The site on the target, a YlbF family regulator, posed a problem of mixed chemistry. Its helices and loops presented aromatic and aliphatic side chains among amides and charges of both signs, so a binder had to cover nonpolar patches while leaving the polar groups with partners or with access to water.

Target sequence: MDVKVVLSSEEIIRGLKHYRRIAKQDLLRAPETDDPEAFRQHAEARRGVYAELSQLAEVKSPDEVAEEALRVYKDLPFVTGSERPEHTEIKGRENALENFFLMIGLEPRVRREARSMRPSLAGAGGPSGAQGDDAAGGLEAG

Starting design, a 63-residue minibinder: MSKKEKSAAIIDALDKLSNIISILMEMLANEEVTSKMSKEEIEIVKKAKEKYPEIKDEIYKLA

Modelled complex:
């Protein structure tokens, strides 16, 4: 089933360029914050994703760019809501990819399915809202 | 609240704000949506999008 993107290549490139500028501005202001490393890492991670997607959008169709972004997102560890400093870079990548999906009008069902495929980090207590880890009851019994 | 917890919360708020801007960008680029909107409604969405840097600057004062 192919992904359908409502934006043209030109609109995608323009939006990504805007986001890259925003991430650069955030990077430059990080030293002014009380936690420069956290804000720097988050901004750098976002800038990296937007740069990769921009490069891809120069040579691939909007649908192909979205498919690659989904592939990357599915491999990204689930860290939504995490307060751990070592997850800040991953949170930045997550935010950039989710902003991209929203900007291109990606169908929510596709985003939700991709999000559910993301790996959990071992020893981190797992993603928010993910409590089941074993099949205590029989699947066929129910 | 610890400094790390505060930073995480501010980052999460900024992430949500950026999500909203992404939605507004899609609305303005999507002909199916804009064709159903008046010129006044389109201008309202544009003005909301234009306020993003100001709101972001205010949130950064917490950082």
């Amino acid at each position: 089933m192919d992904v359908k993107v409502v934006l043209s290549s030109e609109e995608i490139i323009r939006g990504l360029k805007h986001y890259r500028r925003i991430a650069k501005q955030d990077l430059l202001r990080a030293p002014e914050t009380d936690d420069p490393e956290a804000f720097r890492q988050h901004a750098e991670a976002r800038r990296g994703v937007y740069a990769e997607l921009s490069q891809l959008a120069e040579v691939k169709s909007p649908d192909e760019v979205a498919e690659e972004a989904l592939r990357v997102y599915k491999d990204l560890p689930f860290v939504t809501g995490s307060e751990r400093p070592e997850h800040t870079e991953i949170k930045g990548r997550e935010n950039a990819l989710e902003n991209f999906f929203l900007m291109i009008g990606l169908e929510p069902r596709v985003r939700r399915e991709a999000r559910s495929m993301r790996p959990s980090l071992a020893g981190a207590g797992g993603p928010s809202g993910a409590q089941g880890d074993d099949a205590a009851g029989g699947l066929e019994a129910g | 609240m610890s400094k790390k917890e505060k930073s995480a919360a501010i980052i999460d708020a900024l992430d949500k704000l950026s999500n909203i801007i992404s939605i507004l960008m899609e609305m303005l680029a999507n002909e199916e949506v804009t064709s159903k909107m008046s010129k006044e409604e389109i201008e309202i969405v544009k003005k909301a999008k234009e306020k993003y840097p100001e709101i972001k600057d205010e949130i950064y004062k917490l950082a």

The binder's first helix made most of the contacts, with further ones from its third helix and C-terminus. Each mutant was built on the running best and compared with it. Nothing was measured in a laboratory: the structures were computed, and each effect was judged by how a prediction model rated the interface.

Ser22Leu changed a first-helix serine that hydrogen-bonded to target Tyr19 and Asn99 and lay against Asn99, Leu102 and Met103. The mutant was predicted to bind far worse than the starting design. It could not be placed reliably on the target, probably because leucine was too large for this closely surrounded position.

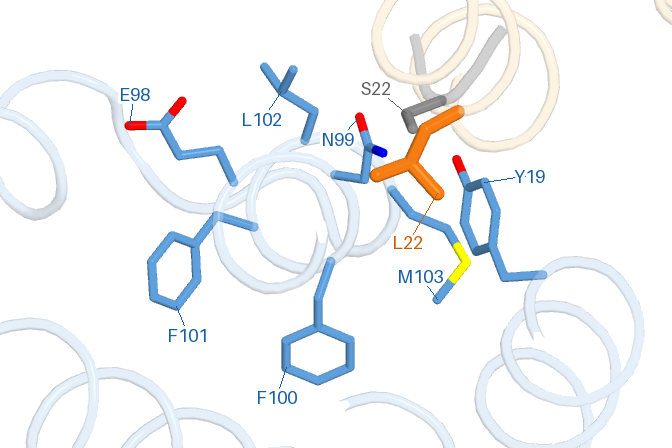
Ser22Leu is overlaid on the earlier pose near target Tyr19, Asn99, Leu102 and Met103, with the old side chain gray, the new one orange and target residues blue. Only one of the repeated predictions is pictured each time, with dashes for its possible hydrogen bonds; the discussion ignores those that don't recur across predictions.

In the third helix, Tyr60Asp replaced a tyrosine that hydrogen-bonded to target Asp26 and rested against Arg29, Thr33 and Phe39. The result was a large predicted loss, with no dependable model of the complex. Aspartate presumably gave up the ring's broad contact while bringing a negative charge toward target Asp26.

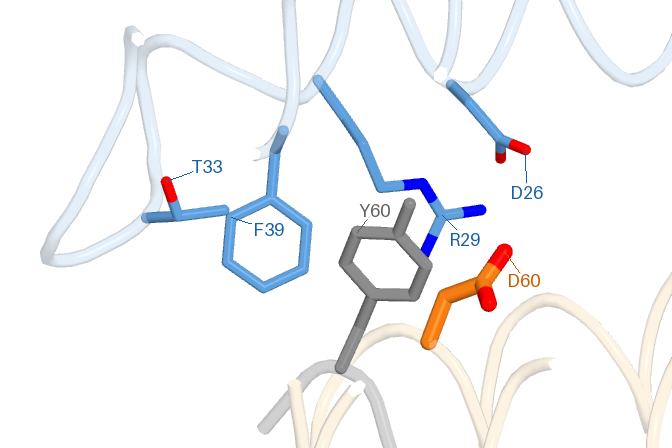
Tyr60Asp is overlaid on the earlier pose beside target Asp26, Arg29, Thr33 and Phe39.

Ala8Glu lengthened a small first-helix residue that touched Glu83 in a target loop. This substitution was expected to reduce affinity sharply, and it left the binder's position uncertain. Both crowding and repulsion between the two carboxylates were plausible causes.

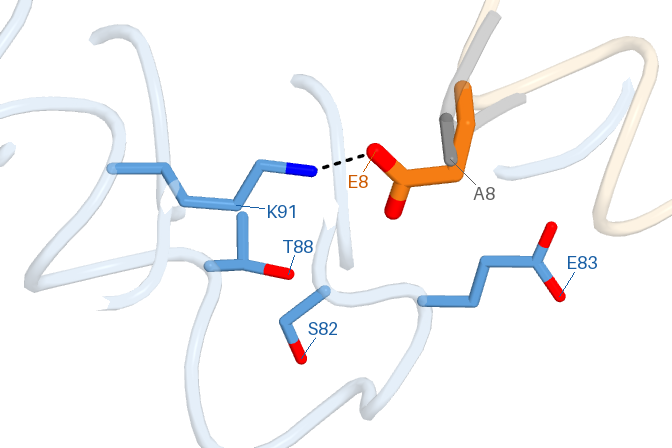
Ala8Glu is shown with target Ser82, Glu83, Thr88 and Lys91.

One turn earlier, Glu5Asn removed a negative charge that sat close to the like charge of target Glu83. The mutant scored far below the running best and gave no trustworthy binding geometry. Relieving a repulsion would ordinarily help, so the contacts did not explain this result.

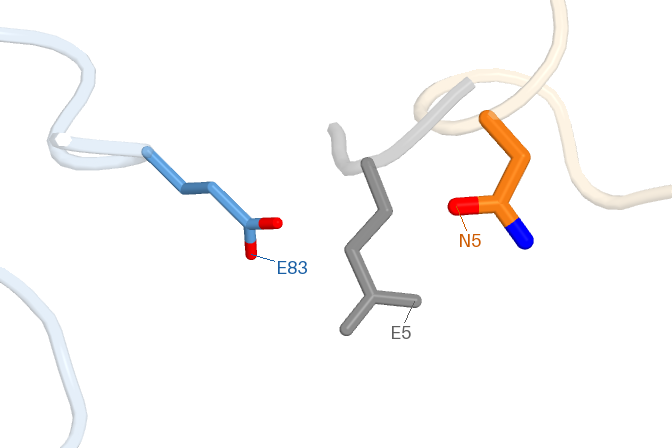
Glu5Asn is shown beside target Glu83.

At the binder's C-terminus, Ala63Gln altered a residue that nestled against target Thr33 and Phe39 and shared a backbone-to-backbone hydrogen bond with Asp34. It was predicted to diminish binding greatly. No reliable complex emerged, perhaps because the longer side chain could not fit while the two backbones stayed close.

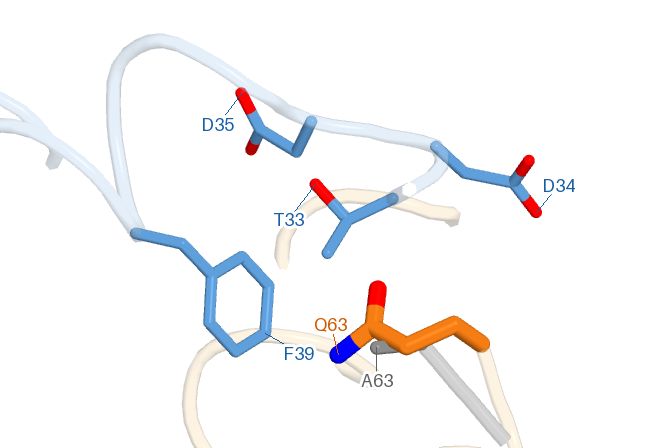
Ala63Gln is overlaid on the earlier pose near target Thr33, Asp34, Asp35 and Phe39.

Asp12Tyr exchanged the first-helix aspartate that formed a salt bridge with target Lys91 for an aromatic residue. A large predicted loss followed, and the binding mode was unresolved. The missing charge, the added bulk or both could have been responsible.

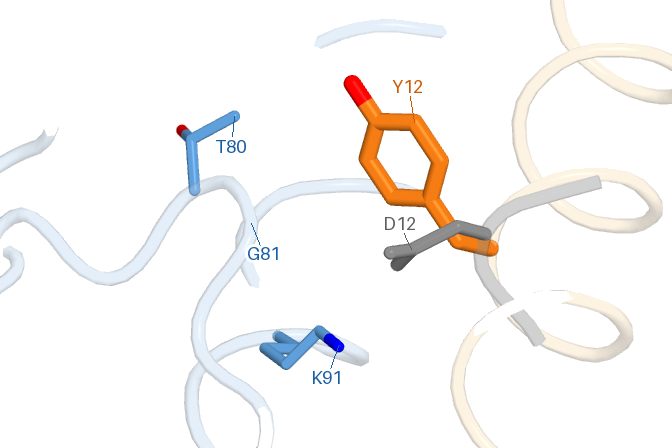
Asp12Tyr is overlaid on the earlier pose near target Thr80, Gly81 and Lys91.

Ile10Val trimmed one carbon from a first-helix side chain in contact with target Phe39. This mutant was predicted to bind much worse and had no well-defined placement. Isoleucine's reach may have been needed to meet the ring, although the effect was large for so small a change.

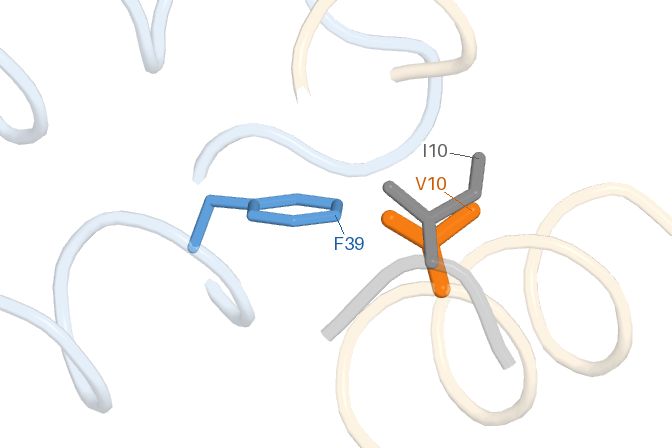
Ile10Val is shown beside target Phe39.

Tyr60Ile put a branched aliphatic residue in place of the tyrosine that contacted target Asp26, Arg29, Thr33 and Phe39. It scored far below the running best, without a credible bound structure. Together with Tyr60Asp, this suggested that the position needed the ring's shape or its hydroxyl, and that hydrophobicity alone was insufficient.

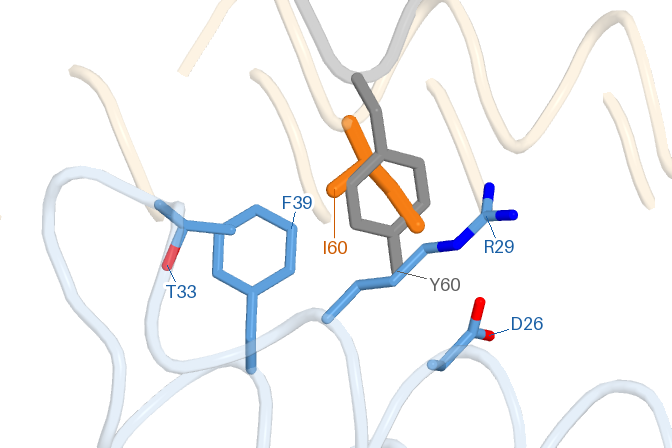
Tyr60Ile is shown with target Asp26, Arg29, Thr33 and Phe39.

Glu5Tyr replaced the binder glutamate near target Glu83 with a large, neutral ring. The substitution was expected to reduce affinity severely, and the model could not settle on a complex. Two quite different neutral residues had thus fared worse than glutamate, for reasons the contacts did not reveal.

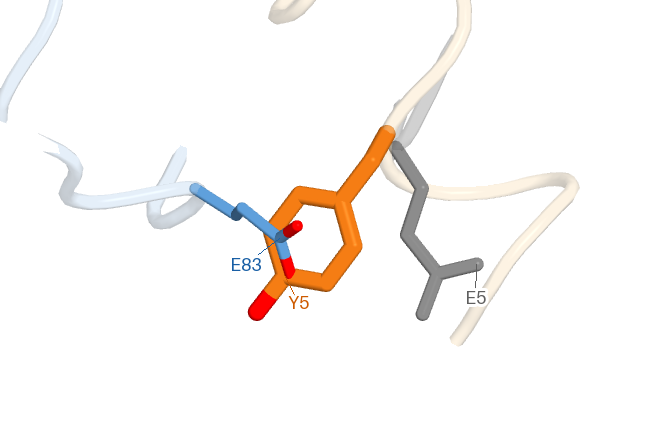
Glu5Tyr is overlaid on the earlier pose beside target Glu83.

Tyr52Trp enlarged a third-helix residue that only grazed target Ile22. The predicted loss was large, and no reliable arrangement of the chains remained. So slight a contact offered little explanation, though the bigger indole might have disturbed the binder's own packing.

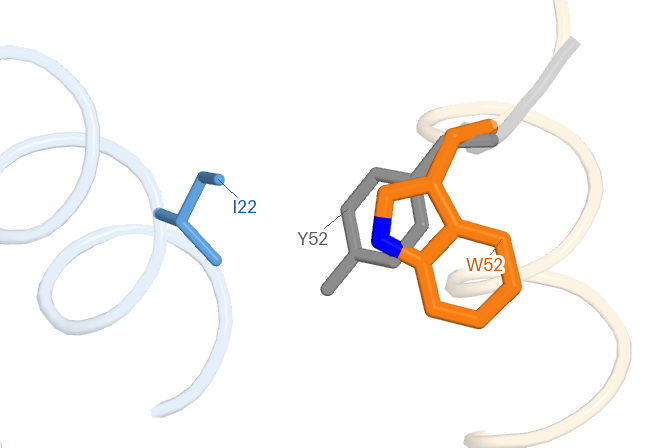
Tyr52Trp is overlaid on the earlier pose beside target Ile22.

Ala8Lys introduced a positive charge where the binder's alanine met target Glu83. It was predicted to diminish binding heavily, leaving the docking uncertain. Because long side chains of either charge had fared badly here, limited space was a likelier explanation than electrostatics.

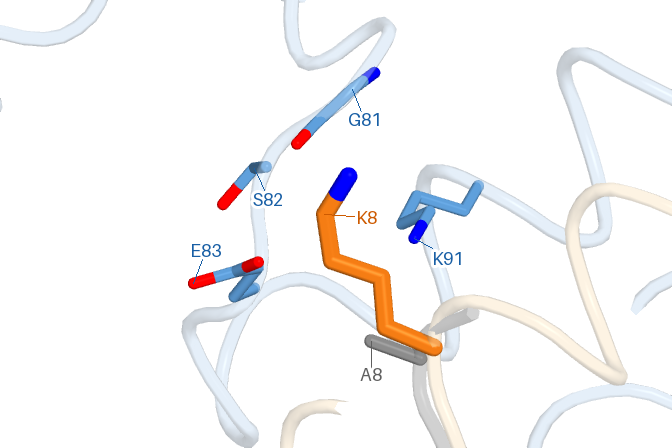
Ala8Lys is overlaid on the earlier pose near target Gly81, Ser82, Glu83 and Lys91.

Ser22Ala removed the hydroxyl from the serine that hydrogen-bonded to target Tyr19 and Asn99 beside Leu102 and Met103. The mutant was predicted to bind better and became the running best. Alanine kept the backbone hydrogen bond to Tyr19 and fitted against all four target residues, while binder Lys56 now lay near the like charge of target Arg29. Given the result with leucine, this partly nonpolar recess appeared to favor a small side chain, and the hydroxyl's bonds may not have repaid the cost of taking it out of water.

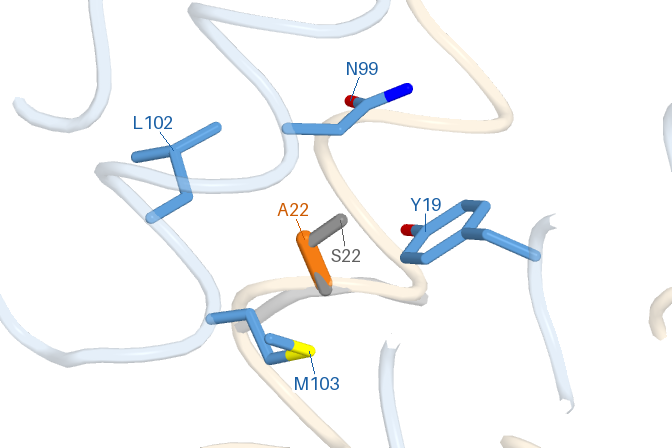
Ser22Ala is shown with target Tyr19, Asn99, Leu102 and Met103.

At the adjacent position, Ile21His replaced a residue that made only glancing contact with target Tyr19. This gave a predicted gain, and the substitution was carried forward with Ser22Ala. Histidine both lay against Tyr19 and hydrogen-bonded to it, as a polar ring is well suited to do. That pairing apparently outweighed the loss of binder Ser18's backbone hydrogen bond to Tyr19 and of binder Met25's contacts with target Gly15 and Met103.

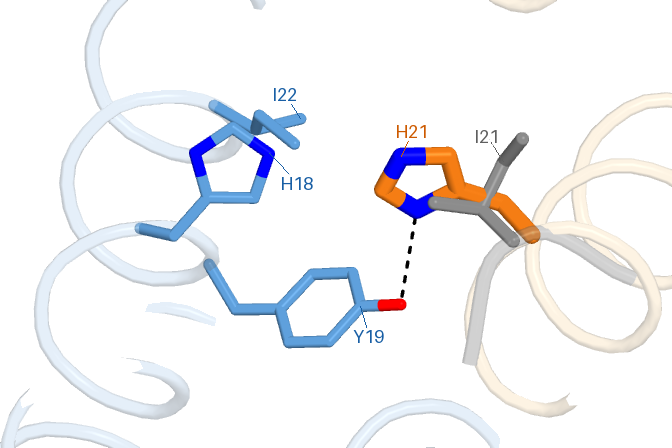
Ile21His is shown with target His18, Tyr19 and Ile22.

Ile11Thr placed a smaller, polar residue where the first helix pressed against target Ala38, Phe39 and His42. The mutant scored far below the running best and could not be positioned with confidence. Threonine probably covered this patch poorly and brought a hydroxyl into largely nonpolar surroundings.

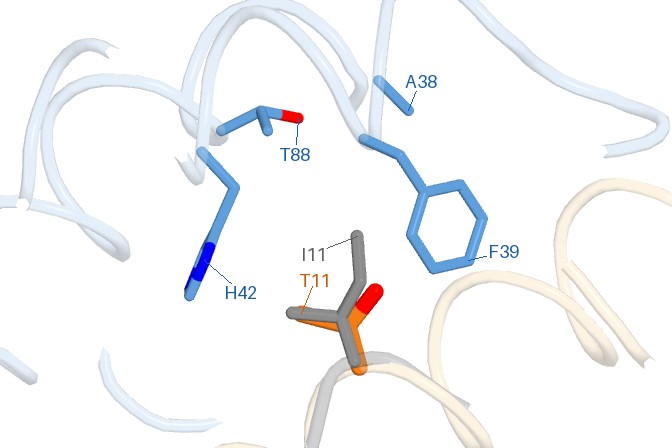
Ile11Thr is overlaid on the earlier pose near target Ala38, Phe39, His42 and Thr88.

Toward the end of the first helix, Glu26Asn shortened and neutralized a side chain lying across target Met103, Ile104 and Gly105. It was predicted to boost binding and joined the running best. Asparagine retained contact with Met103 and hydrogen-bonded to its backbone. Elsewhere, binder Asp15 gained a hydrogen bond to target Asn95, and binder Glu32 reached target Val6. An amide can donate a hydrogen bond to a backbone carbonyl, which a carboxylate cannot, and this may have accounted for the preference.

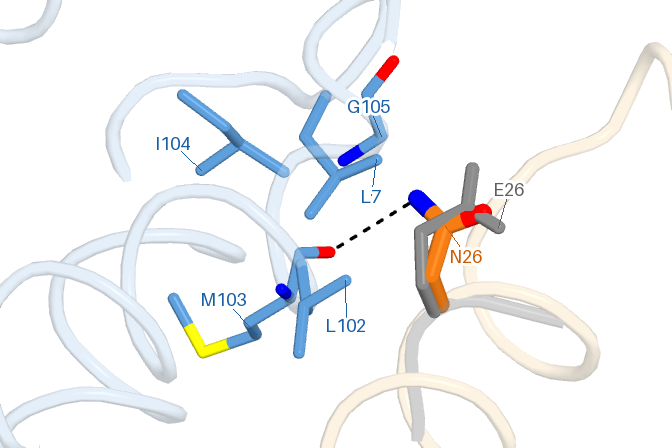
Glu26Asn is shown with target Leu7, Leu102, Met103, Ile104 and Gly105.

Asp12Glu added a methylene to the binder aspartate paired with target Lys91. Predicted binding was essentially unchanged, and aspartate was retained. The glutamate made no persistent contact with the target, so the salt bridge seemed dispensable in this design. The earlier loss with tyrosine may therefore have reflected ring bulk or the absence of a negative charge, although that mutant was built on the starting sequence.

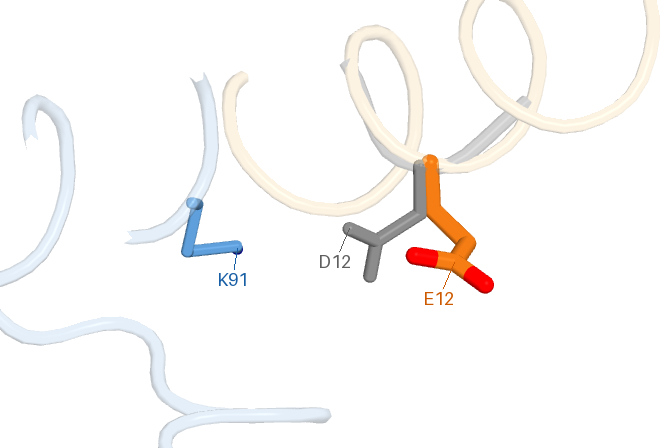
Asp12Glu is shown beside target Lys91.

Met25Ala cut back a first-helix side chain that, in the running best, touched target His18, Tyr19 and once again Met103. The substitution was expected to reduce affinity and was not kept. Alanine had no lasting target contact, suggesting that methionine's length was needed to span these residues. Binder Glu5 also lost its packing against target Glu83, and binder Ser18 its hydrogen bond to target Asn95. Contacts gained from binder Tyr52 to target Ile22 and from binder Tyr60 to target Asp26 evidently did not compensate.

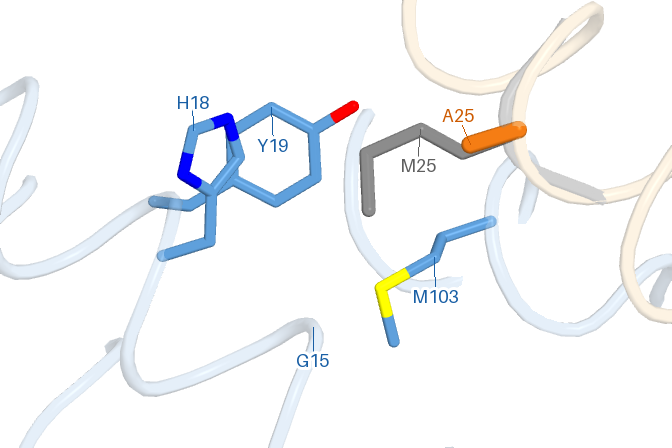
Met25Ala is shown with target Gly15, His18, Tyr19 and Met103.

Lys56Thr replaced the third-helix lysine that formed a salt bridge with target Asp26. The mutant was predicted to bind worse, so lysine stayed. Threonine merely brushed target Arg29, binder Asp15 and Ser18 lost hydrogen bonds to target Asn95, and binder Glu5 no longer lay against target Glu83. Binder His21, Tyr52 and Tyr60 gained contacts with target His18, Ile22 and Asp26, respectively. Loss of the charge pair was the simplest explanation, though the wider shifts may have contributed.

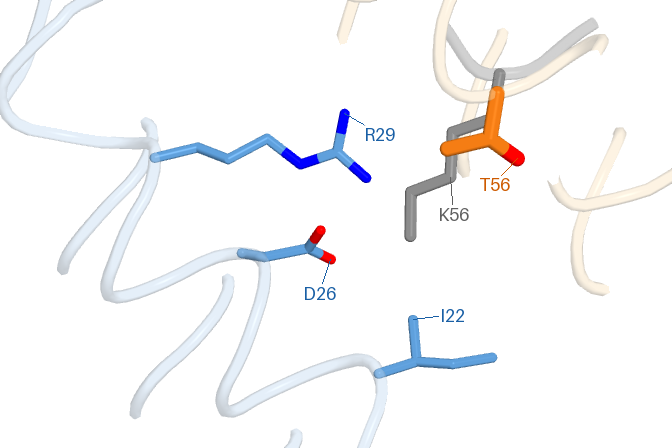
Lys56Thr is shown with target Ile22, Asp26 and Arg29.

The best design overall combined Ile21His, Ser22Ala and Glu26Asn. It was predicted to bind far better than the starting design, and its interface was modelled with confidence.

Final sequence: MSKKEKSAAIIDALDKLSNIHAILMNMLANEEVTSKMSKEEIEIVKKAKEKYPEIKDEIYKLA

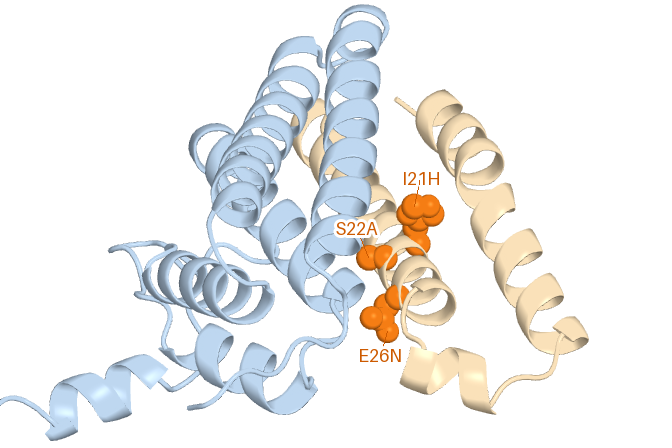
The whole final complex is shown with the target pale blue, the binder pale orange and the side chains that differ from the start as orange spheres.

Around target Tyr19 and Met103, the predictions favored a binder with a hydrogen-bonding ring at position 21, a very small nonpolar residue at 22, a long hydrophobic side chain at 25 and a short neutral amide at 26. Around target Phe39, they favored full-sized isoleucines at binder positions 10 and 11, tyrosine at 60 and alanine at 63, with a positive residue at 56 facing target Asp26. Between these patches, binder Asp15, Ser18 and Asn19 supplied hydrogen bonds to a polar strip formed by target His42, Asn95 and Asn99, although no substitution tested them.

The predictions disfavored larger side chains at binder positions 8, 22 and 63, and shorter ones at 10, 11, 25, 56 and 60. Position 12 accepted either acidic residue but not tyrosine. Binder Glu5 and Tyr52 were also best left in place, even though their modelled contacts gave no clear reason.